Target, a thioredoxin from Myxococcota: MASELVKTVTDQTFDAEVLKSDVPVLLDFTATWCGPCKALSPIVDKIAKGYAGRLKVAKLDIDDSPQTPASLQIRGVPTVILFKGGREVGRSVGLAPESKLVAMFEAHLG
Starting binder, a nanobody (VHH): EVQLVESGGGLVQAGGSLRLSCVASGITGDLISMAWYRQPPGNERDWVATISIRRTHYADSVKGRFTVSRDNAKNTLYLQMNSLEPEDTATYYCWDWARQIWGQGTLVTVSS

Predicted starting complex, target first:
């Protein structure tokens, strides 16, 4: 089951939900055929629960929404990008442990 | 070794048509999520079209003129390009998302 705390973002909602967000956004670029993405999903769900209110966590399916990953020059999934103040401030490519993702975004919460 | 090889590029007059092919060889499994990109002279590689199992998507600049399709039996991706404009001049590349590989590219030149 996908976490209800992790919002789905599309090419049509990216500007409003990500670039114009009042809190930092951790955006998980994923695909249904991607095995490592499935392994990352519970980690992203845990982060969403642990940082609710301080961090928005979202996912984008690159097959359903190909324009956003193209504009961000994403070359593979999973890729996790941290947005703050309407711009990319961090990027993690590939399957990563929770500690690596937390290290990437924690400095940007405070 | 997995390779993607594009073909079908060439010189064509504005208003003309070309059909590009991208043949995948050495694959172990299905082609799943594939895309066409293009690199105009002196510019960065731009997204053109994506085909997944369920959907096709196109960049606004090519909608209605270009069609992406796939022949699963031949592991081949196609790009039909109609009503070509000089601005479509570029090297065209196919991209395999799952395997993270590019083709070698095929040059399309559209003359006015």
């Amino acid at each position: 089951m996908a976490s209800e705390l992790v919002k789905t973002v599309t090419d049509q909602t990216f500007d409003a939900e990500v670039l114009k967000s009042d809190v930092p956004v951790l955006l998980d670029f994923t695909a249904t055929w991607c095995g490592p993405c499935k392994a990352l999903s519970p980690i992203v769900d845990k982060i969403a629960k642990g940082y609710a209110g301080r961090l928005k966590v979202a996912k984008l399916d690159i097959d359903d929404s190909p324009q956003t990953p193209a504009s961000l020059q994403i070359r593979g999934v999973p890729t996790v990008i941290l947005f703050k103040g309407g711009r990319e401030v961090g990027r993690s490519v590939g399957l990563a442990p929770e500690s690596k993702l937390v290290a990437m975004f924690e400095a940007h919460l405070g | 070794e997995v390779q993607l090889v594009e073909s079908g590029g060439g010189l064509v007059q504005a208003g003309g048509s070309l059909r590009l092919s991208c043949v995948a060889s050495g694959i172990t499994g299905d082609l799943i999520s594939m895309a066409w990109y293009r690199q105009p002279p002196g510019n960065e590689r731009d997204w053109v079209a994506t085909i997944s199992i369920r959907r096709t998507h196109y960049a606004d600049s090519v909608k209605g003129r270009f069609t992406v399709s796939r022949d699963n039996a031949k592991n081949t991706l196609y790009l039909q390009m109609n009503s070509l404009e000089p601005e479509d001049t570029a090297t065209y590349y196919c991209w395999d998302w799952a395997r993270q590989i590019w083709g070698q590219g095929t040059l399309v030149t559209v003359s006015s």

Thioredoxins are small proteins that exchange disulfide bonds through a Cys-Gly-Pro-Cys motif, and the target's W33 sits just before that motif. The binder covered W33 together with a neighboring surface. Loop residues I62, D63 and D64 led into a helix carrying P66, Q67 and A70, and a further loop ran from Q73 to V77. The site was therefore mixed: an exposed tryptophan, some greasy patches, and an acidic corner at D63 and D64. Binder and target were each numbered sequentially along the chain shown.

In the starting binder, CDR1 placed I32 and S33 against the target's W33, with S33 also hydrogen-bonded to D63. In CDR2, T50 lay on P66, S52 touched D63, R54 and R55 both formed salt bridges with D64, and H57 met P66 and the backbone of D63. In CDR3, W97 covered W33, I62, I74, R75 and G76, while A98 touched W33 and W95 touched R75. The framework residue W47 rested on P66, Q67 and A70.

Both the structures and the verdicts on binding came from computer models of the complex, not from laboratory measurement. Each trial was compared with the best design up to that point, called the parent.

Trial 1 made two changes to the starting binder, I32N/R54N. With both in place, predicted binding fell sharply, and the parent stayed as it was. I32, in CDR1, had packed against the target's W33, and R54, in CDR2, had paired with the acidic D64. Neither asparagine kept a steady contact with the target, although the binder's S33 gained a hydrogen bond to W33. A likely reason is the joint loss of a greasy contact and a positive charge. The two changes came together, so their shares cannot be separated.

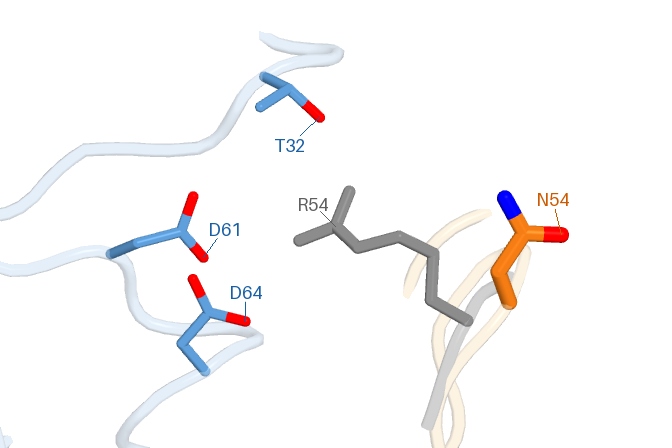
Close-up of the binder's R54N, with the old side chain in gray, the new one in orange, and target residues T32, D61 and D64 in blue. Throughout, dashed lines are the polar contacts of just the one model drawn; the text follows the consensus of the predictions, so the two can differ.

Trial 2 changed one CDR3 residue, W97L. A quick pass on W97L: it seemed to hurt binding badly in the prediction, and the parent was kept. W97 had been the broadest single contact in the interface, lying across the target's W33, I62, I74, R75 and G76. The model gave no trustworthy placement for the leucine, so its new contacts cannot be read. Leucine is greasy but much smaller than tryptophan and not aromatic, which may be why it could not stand in.

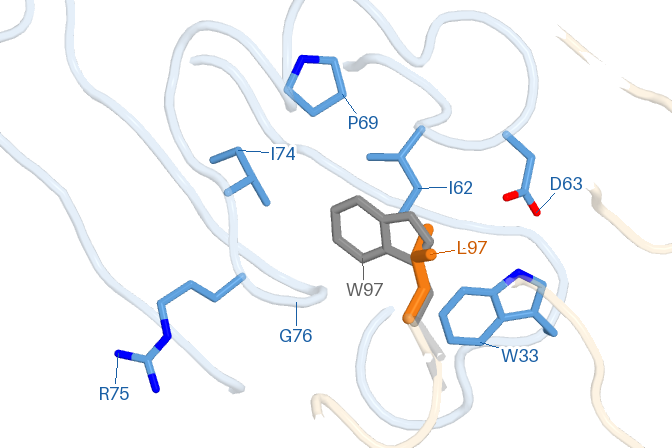
Close-up of the binder's W97L, with target residues W33, I62, D63, P69, I74, R75 and G76.

Trial 3 returned to the same position with W97Y. Introduce W97Y, and what came out was a predicted decline in binding, so the parent again stood. Tyrosine kept the contacts with the target's W33 and I62 but gave up those with I74, R75 and G76. Away from the change, the binder's E44 also lost its hydrogen bond to Q73. Tyrosine is aromatic like tryptophan but smaller, and the lost coverage probably explains the result. The decline was plain, though not as severe as with leucine.

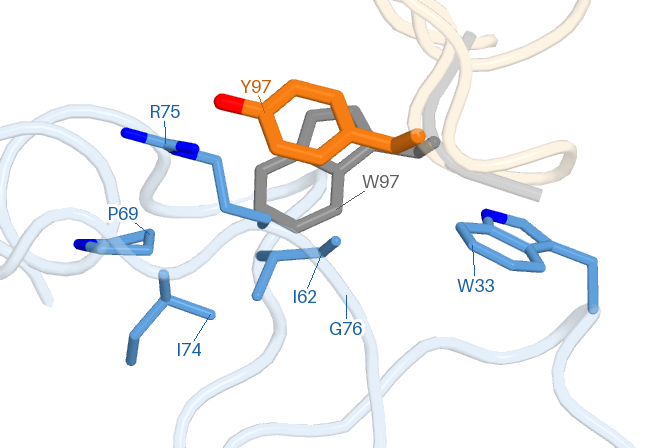
Close-up of the binder's W97Y, with target residues W33, I62, P69, I74, R75 and G76.

Trial 4 moved to CDR2 with R55Y. It was through R55Y that the binder was modified, and its predicted affinity for the target rose; this design became the new parent. R55 had formed a salt bridge with the target's D64. Y55 instead packed against both D63 and D64, and the neighboring R54 lost its own salt bridge with D64. On charge alone, giving up two salt bridges beside acidic residues looks like a poor trade. The inference is that the tyrosine's aromatic surface was worth more here than the charge pairs.

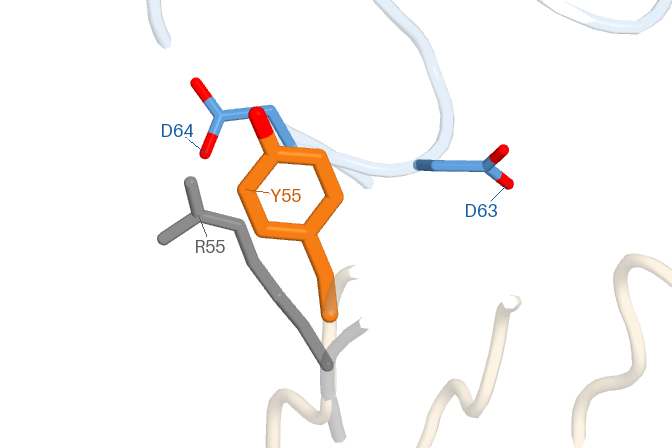
Close-up of the binder's R55Y, with target residues D63 and D64.

Trial 5 tested Q100Y, in CDR3, on the parent that now carried Y55. With Q100Y in place, predicted binding fell, and the change was not carried forward. Q100 had made only light contact with the target's R75, G76 and V77. Y100 packed on G76 and added a hydrogen bond to the backbone of V77, so on paper it did more than the glutamine. The contacts do not explain the decline. One possibility is that the bulkier ring fitted poorly, at a cost the contacts do not show.

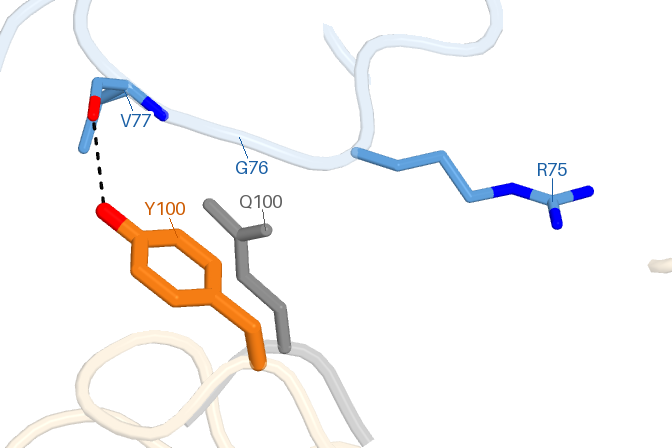
Close-up of the binder's Q100Y, with target residues R75, G76 and V77.

Trial 6 made a very small change in CDR2, T50S. A quick pass on T50S: it seemed to help binding in the prediction, and the serine version became the parent. Both side chains are small and carry a hydroxyl; serine simply lacks one methyl group. T50 had packed on the target's P66, and S50 did the same. Elsewhere, the binder's W97 picked up a contact with P69. Perhaps the slightly smaller side chain let the surfaces settle together better, but the direct contact at position 50 was unchanged in kind.

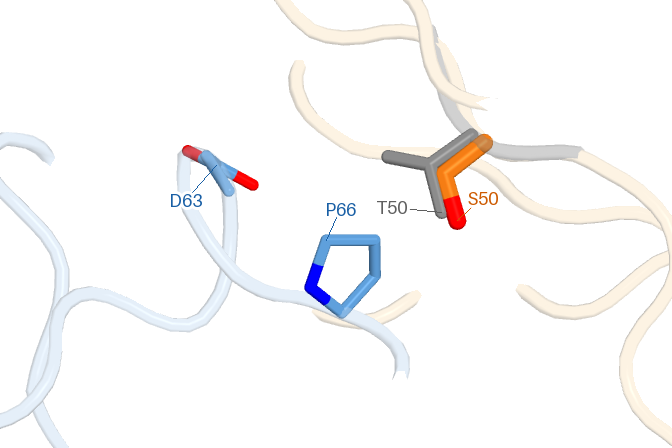
Close-up of the binder's T50S, with target residues D63 and P66.

Trial 7 changed the residue beside that tryptophan, A98P. Introduce A98P, and what came out was no clear shift in predicted binding, so the parent was retained. A98 had packed on the target's W33, and P98 packed there too. The binder's W97 lost its recently gained contact with P69. Alanine and proline are both small and nonpolar, which fits the level result.

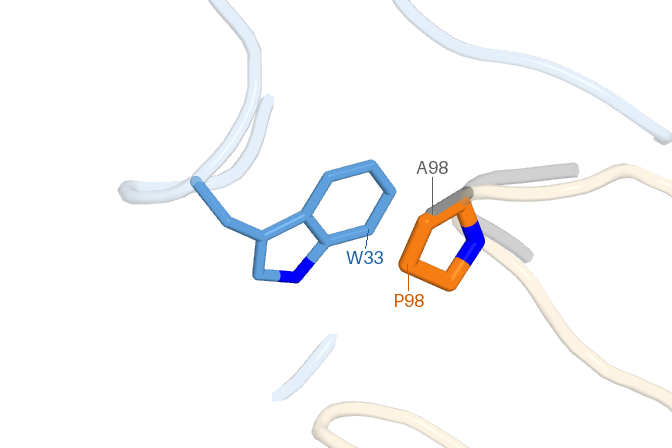
Close-up of the binder's A98P, with target residue W33.

Trial 8 made a double change in CDR2, Y55G/H57V. It was through this pair that the binder was modified, and its predicted affinity held about steady; the parent was unchanged. Y55 had packed on the target's D63 and D64, and G55 made no steady contact. H57 had packed on D64 and P66 and hydrogen-bonded to the backbone of D64, whereas V57 kept only P66. Meanwhile the binder's R54 formed a salt bridge with D61 and packed on D63 and D64. That new charge pairing may have made up for what was lost. The trial does not show what either change would do alone.

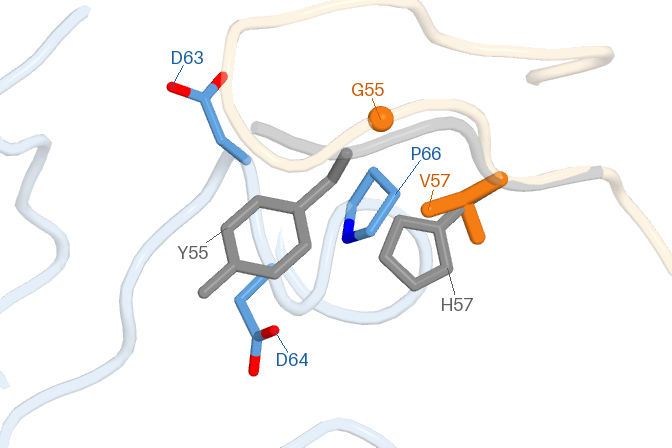
Close-up of the binder's Y55G and H57V, with target residues D63, D64 and P66.

Trial 9 took position 50 down another step, S50G. With S50G in place, predicted binding fell sharply, and the serine stayed in the parent. S50 had packed on the target's P66. Glycine has no side chain with which to do so, and the model did not place this variant reliably. Losing that small contact, along with glycine's extra backbone freedom, is a plausible cause, but the new interface cannot be inspected to check it.

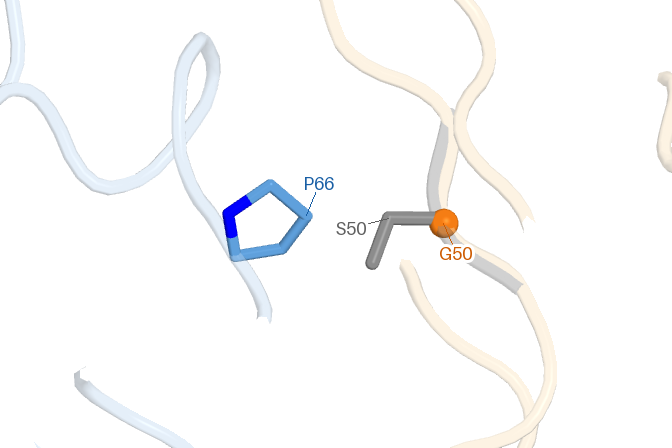
Close-up of the binder's S50G, the variant laid onto the earlier design's pose, with target residue P66.

Trial 10 combined a CDR2 change with one in CDR3, H57K/A98P. A quick pass on the pair: it seemed to help binding in the prediction, and both changes entered the new parent. K57 kept everything H57 had done, packing on the target's D64 and P66 and hydrogen-bonding to the backbone of D64, and it added a salt bridge with D64. P98 stayed on W33, while the binder's W97 again lost P69. A98P had already been tried alone on this same parent, with no clear effect. The gain therefore probably rested on H57K, whose positive charge suits the acidic D64, though a joint effect cannot be excluded.

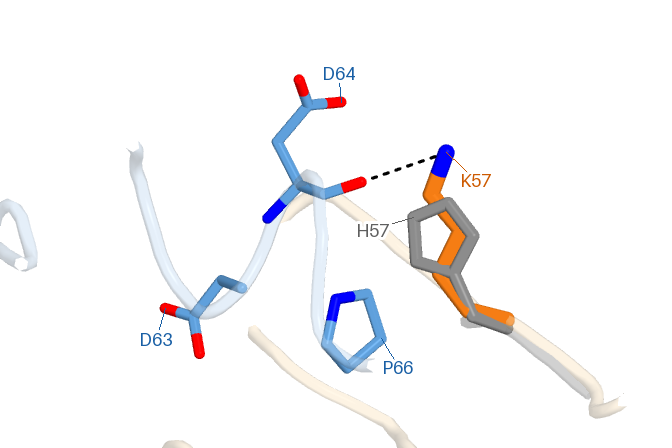
Close-up of the binder's H57K, with target residues D63, D64 and P66.

Trial 11 made two CDR2 changes, S50T/Y55M. Introduce the pair, and what came out was a predicted decline in binding, so the parent stood. T50 still packed on the target's P66. M55 kept D64 but lost the contact with D63 that Y55 had made. Methionine is greasy and flexible but lacks an aromatic ring, which may have weakened its hold on this corner. The threonine had also been the less favored choice at position 50 in an earlier parent, so either change, or both, could be responsible.

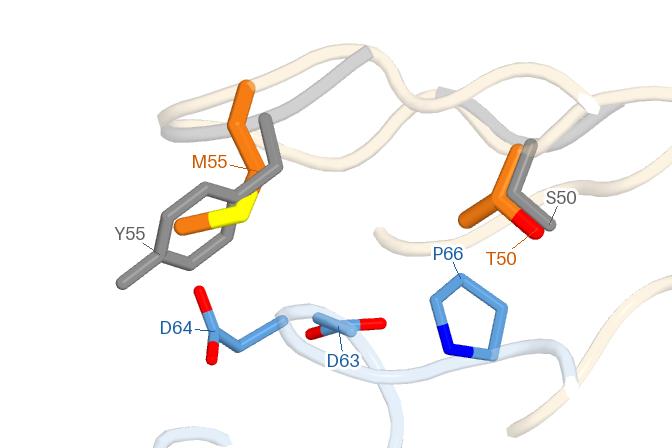
Close-up of the binder's S50T and Y55M, with target residues D63, D64 and P66.

Trial 12 revisited CDR3 with P98L. It was through P98L that the binder was modified, and its predicted affinity stayed about level; proline remained in the parent. P98 had packed on the target's W33, and L98 did likewise. Both side chains are nonpolar, so the contact with the tryptophan kept its character despite leucine's larger size.

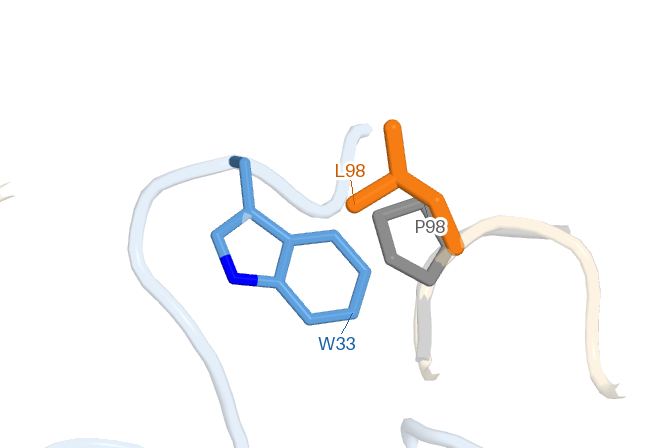
Close-up of the binder's P98L, with target residue W33.

Trial 13 made a further double change in CDR2, S52R/Y55I. With both in place, predicted binding fell sharply, and neither was kept. S52 had simply packed on the target's D63; R52 packed there and added a salt bridge with it. I55 made no steady contact, where Y55 had covered D63 and D64, and the binder's K57 lost its salt bridge with D64. The new charge pair plainly did not make up for the rest. From this trial alone, the blame could not be divided.

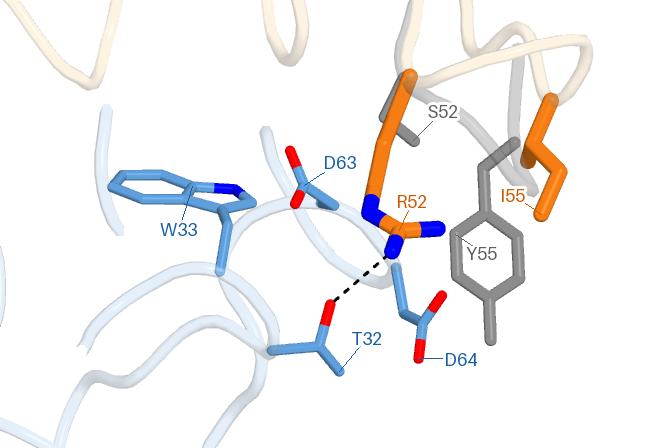
Close-up of the binder's S52R and Y55I, with target residues T32, W33, D63 and D64.

Trial 14 tested one half of that pair by itself, S52R. A quick pass on S52R alone: it seemed to hurt binding badly in the prediction, and serine stayed in the parent. R52 looked busy, with a salt bridge to the target's D63, a hydrogen bond to T32 and packing on W33. The binder's E44 and Q100 also gained contacts. Yet S50 came away from P66, Y55 lost D64, and K57 lost its salt bridge with D64. The likely reading is that the large arginine disturbed its CDR2 neighbors. S52R was thus enough to cause a large fall, while the share of Y55I in the previous trial remained unknown.

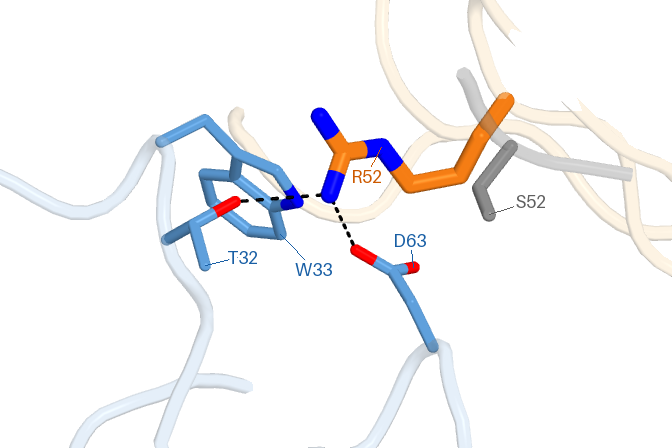
Close-up of the binder's S52R, with target residues T32, W33 and D63.

Trial 15 went back to the central tryptophan with W97I. Introduce W97I, and what came out was a large predicted decline in binding; the parent kept its tryptophan. W97 had spanned the target's W33, I62, I74, R75 and G76, and I97 held on to W33 alone. Isoleucine is greasy, but it is too small to cover the same ground and has no aromatic ring, the same shortcomings as leucine.

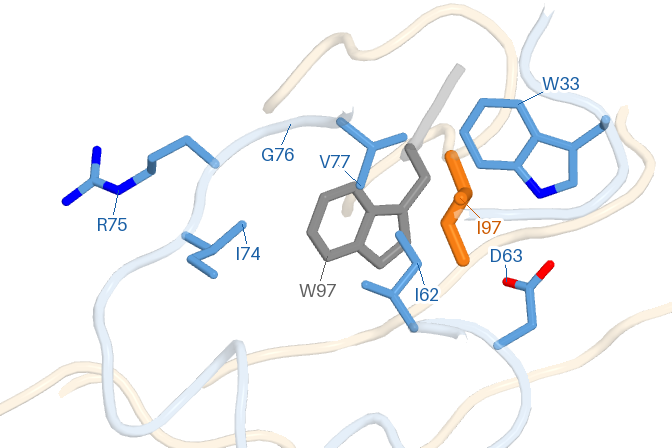
Close-up of the binder's W97I, with target residues W33, I62, D63, I74, R75, G76 and V77.

Trial 16 changed two CDR2 residues, S52F/Y55E. It was through this pair that the binder was modified, and its predicted affinity fell sharply; the parent was unchanged. S52 had packed on the target's D63, and Y55 on D63 and D64. The model gave no dependable position for either new side chain, so the contacts offer no explanation. A negative glutamate facing two aspartates would be expected to suffer repulsion, but the phenylalanine came with it and the two effects cannot be told apart.

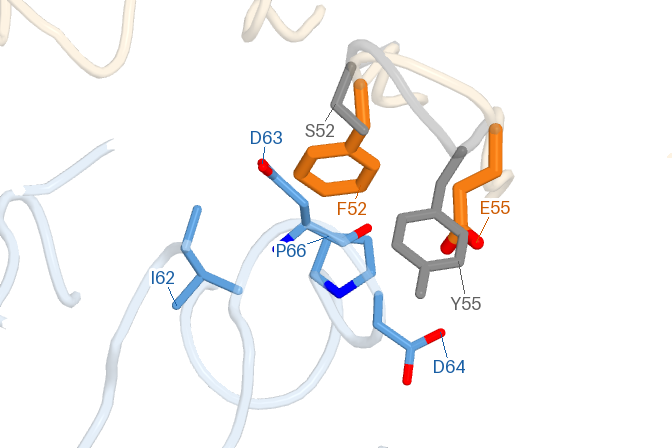
Close-up of the binder's S52F and Y55E, the variant laid onto the earlier design's pose, with target residues I62, D63, D64 and P66.

Trial 17 placed a large charged residue at position 50, S50R. With S50R in place, predicted binding fell sharply, and the parent kept its serine. R50 still packed on the target's P66, and it added a salt bridge with D63 and a hydrogen bond to the backbone of I62. The binder's Q100 also gained a hydrogen bond to the backbone of R75, while Y37 lost its contact with A70. The extra polar contacts did not rescue the design. Arginine's bulk, where serine had fitted, is the likeliest reason.

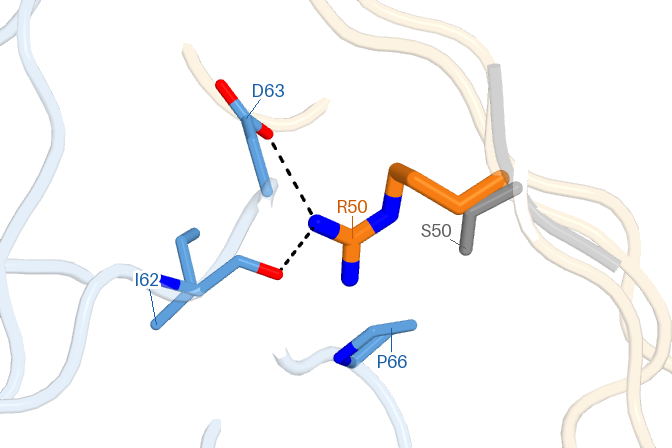
Close-up of the binder's S50R, with target residues I62, D63 and P66.

The best design overall was therefore the parent from trial 10, which carried T50S, R55Y, H57K and A98P. It was predicted to bind far better than the starting binder, and its modelled interface was a confident one.

Final binder: EVQLVESGGGLVQAGGSLRLSCVASGITGDLISMAWYRQPPGNERDWVASISIRYTKYADSVKGRFTVSRDNAKNTLYLQMNSLEPEDTATYYCWDWPRQIWGQGTLVTVSS

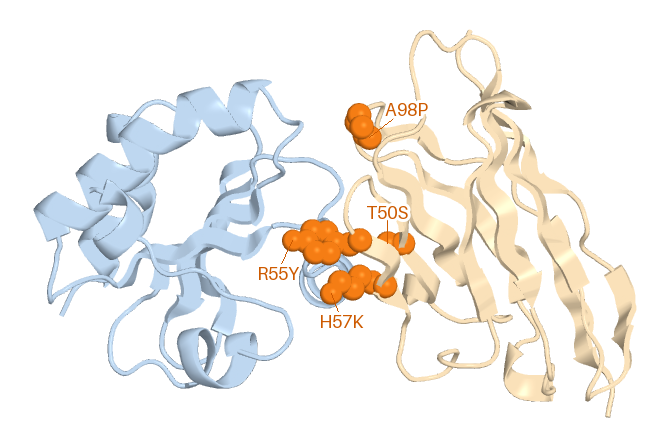
The whole final complex, with the target in pale blue, the binder in pale orange, and the side chains that differ from the start shown as orange spheres.

What, then, did this target want from a binder? The predictions favored a large aromatic anchor in CDR3. The binder's W97 covered the target's W33, I62, I74, R75 and G76, and every replacement lost ground: tyrosine plainly, leucine and isoleucine heavily. Beside it, position 98 needed only a modest nonpolar side chain against W33, since alanine, proline and leucine came out about equal.

In CDR2, the predictions favored small residues at two positions. At 50, against P66, serine did better than threonine, while glycine and arginine were both far worse. At 52, against D63, serine was best left alone: arginine alone cost a great deal, and phenylalanine was seen only in a losing pair.

The acidic corner at D63 and D64 rewarded a mixture of ring and charge. Tyrosine at 55 improved on arginine. Methionine, isoleucine and glutamate there all appeared in losing pairs, so the case against each is only suggestive, and glycine paired with H57V came out level. Lysine at 57 probably helped by pairing with D64. I32 and R54 are worth keeping as a precaution, because they were changed only together. Q100 was better not replaced with tyrosine.

The broader lesson concerns counting contacts. S52R, S50R and Q100Y each gained polar contacts and still lost predicted binding. Near D63 and D64, a new salt bridge was no guarantee of a gain: it seemed to help at 57, where the existing contacts survived, but not at 50 or 52, where a bulky arginine replaced a small serine. For this site, the predictions favored keeping the broad tryptophan, keeping positions 50 and 52 small, and adding positive charge only where the neighboring contacts stay in place.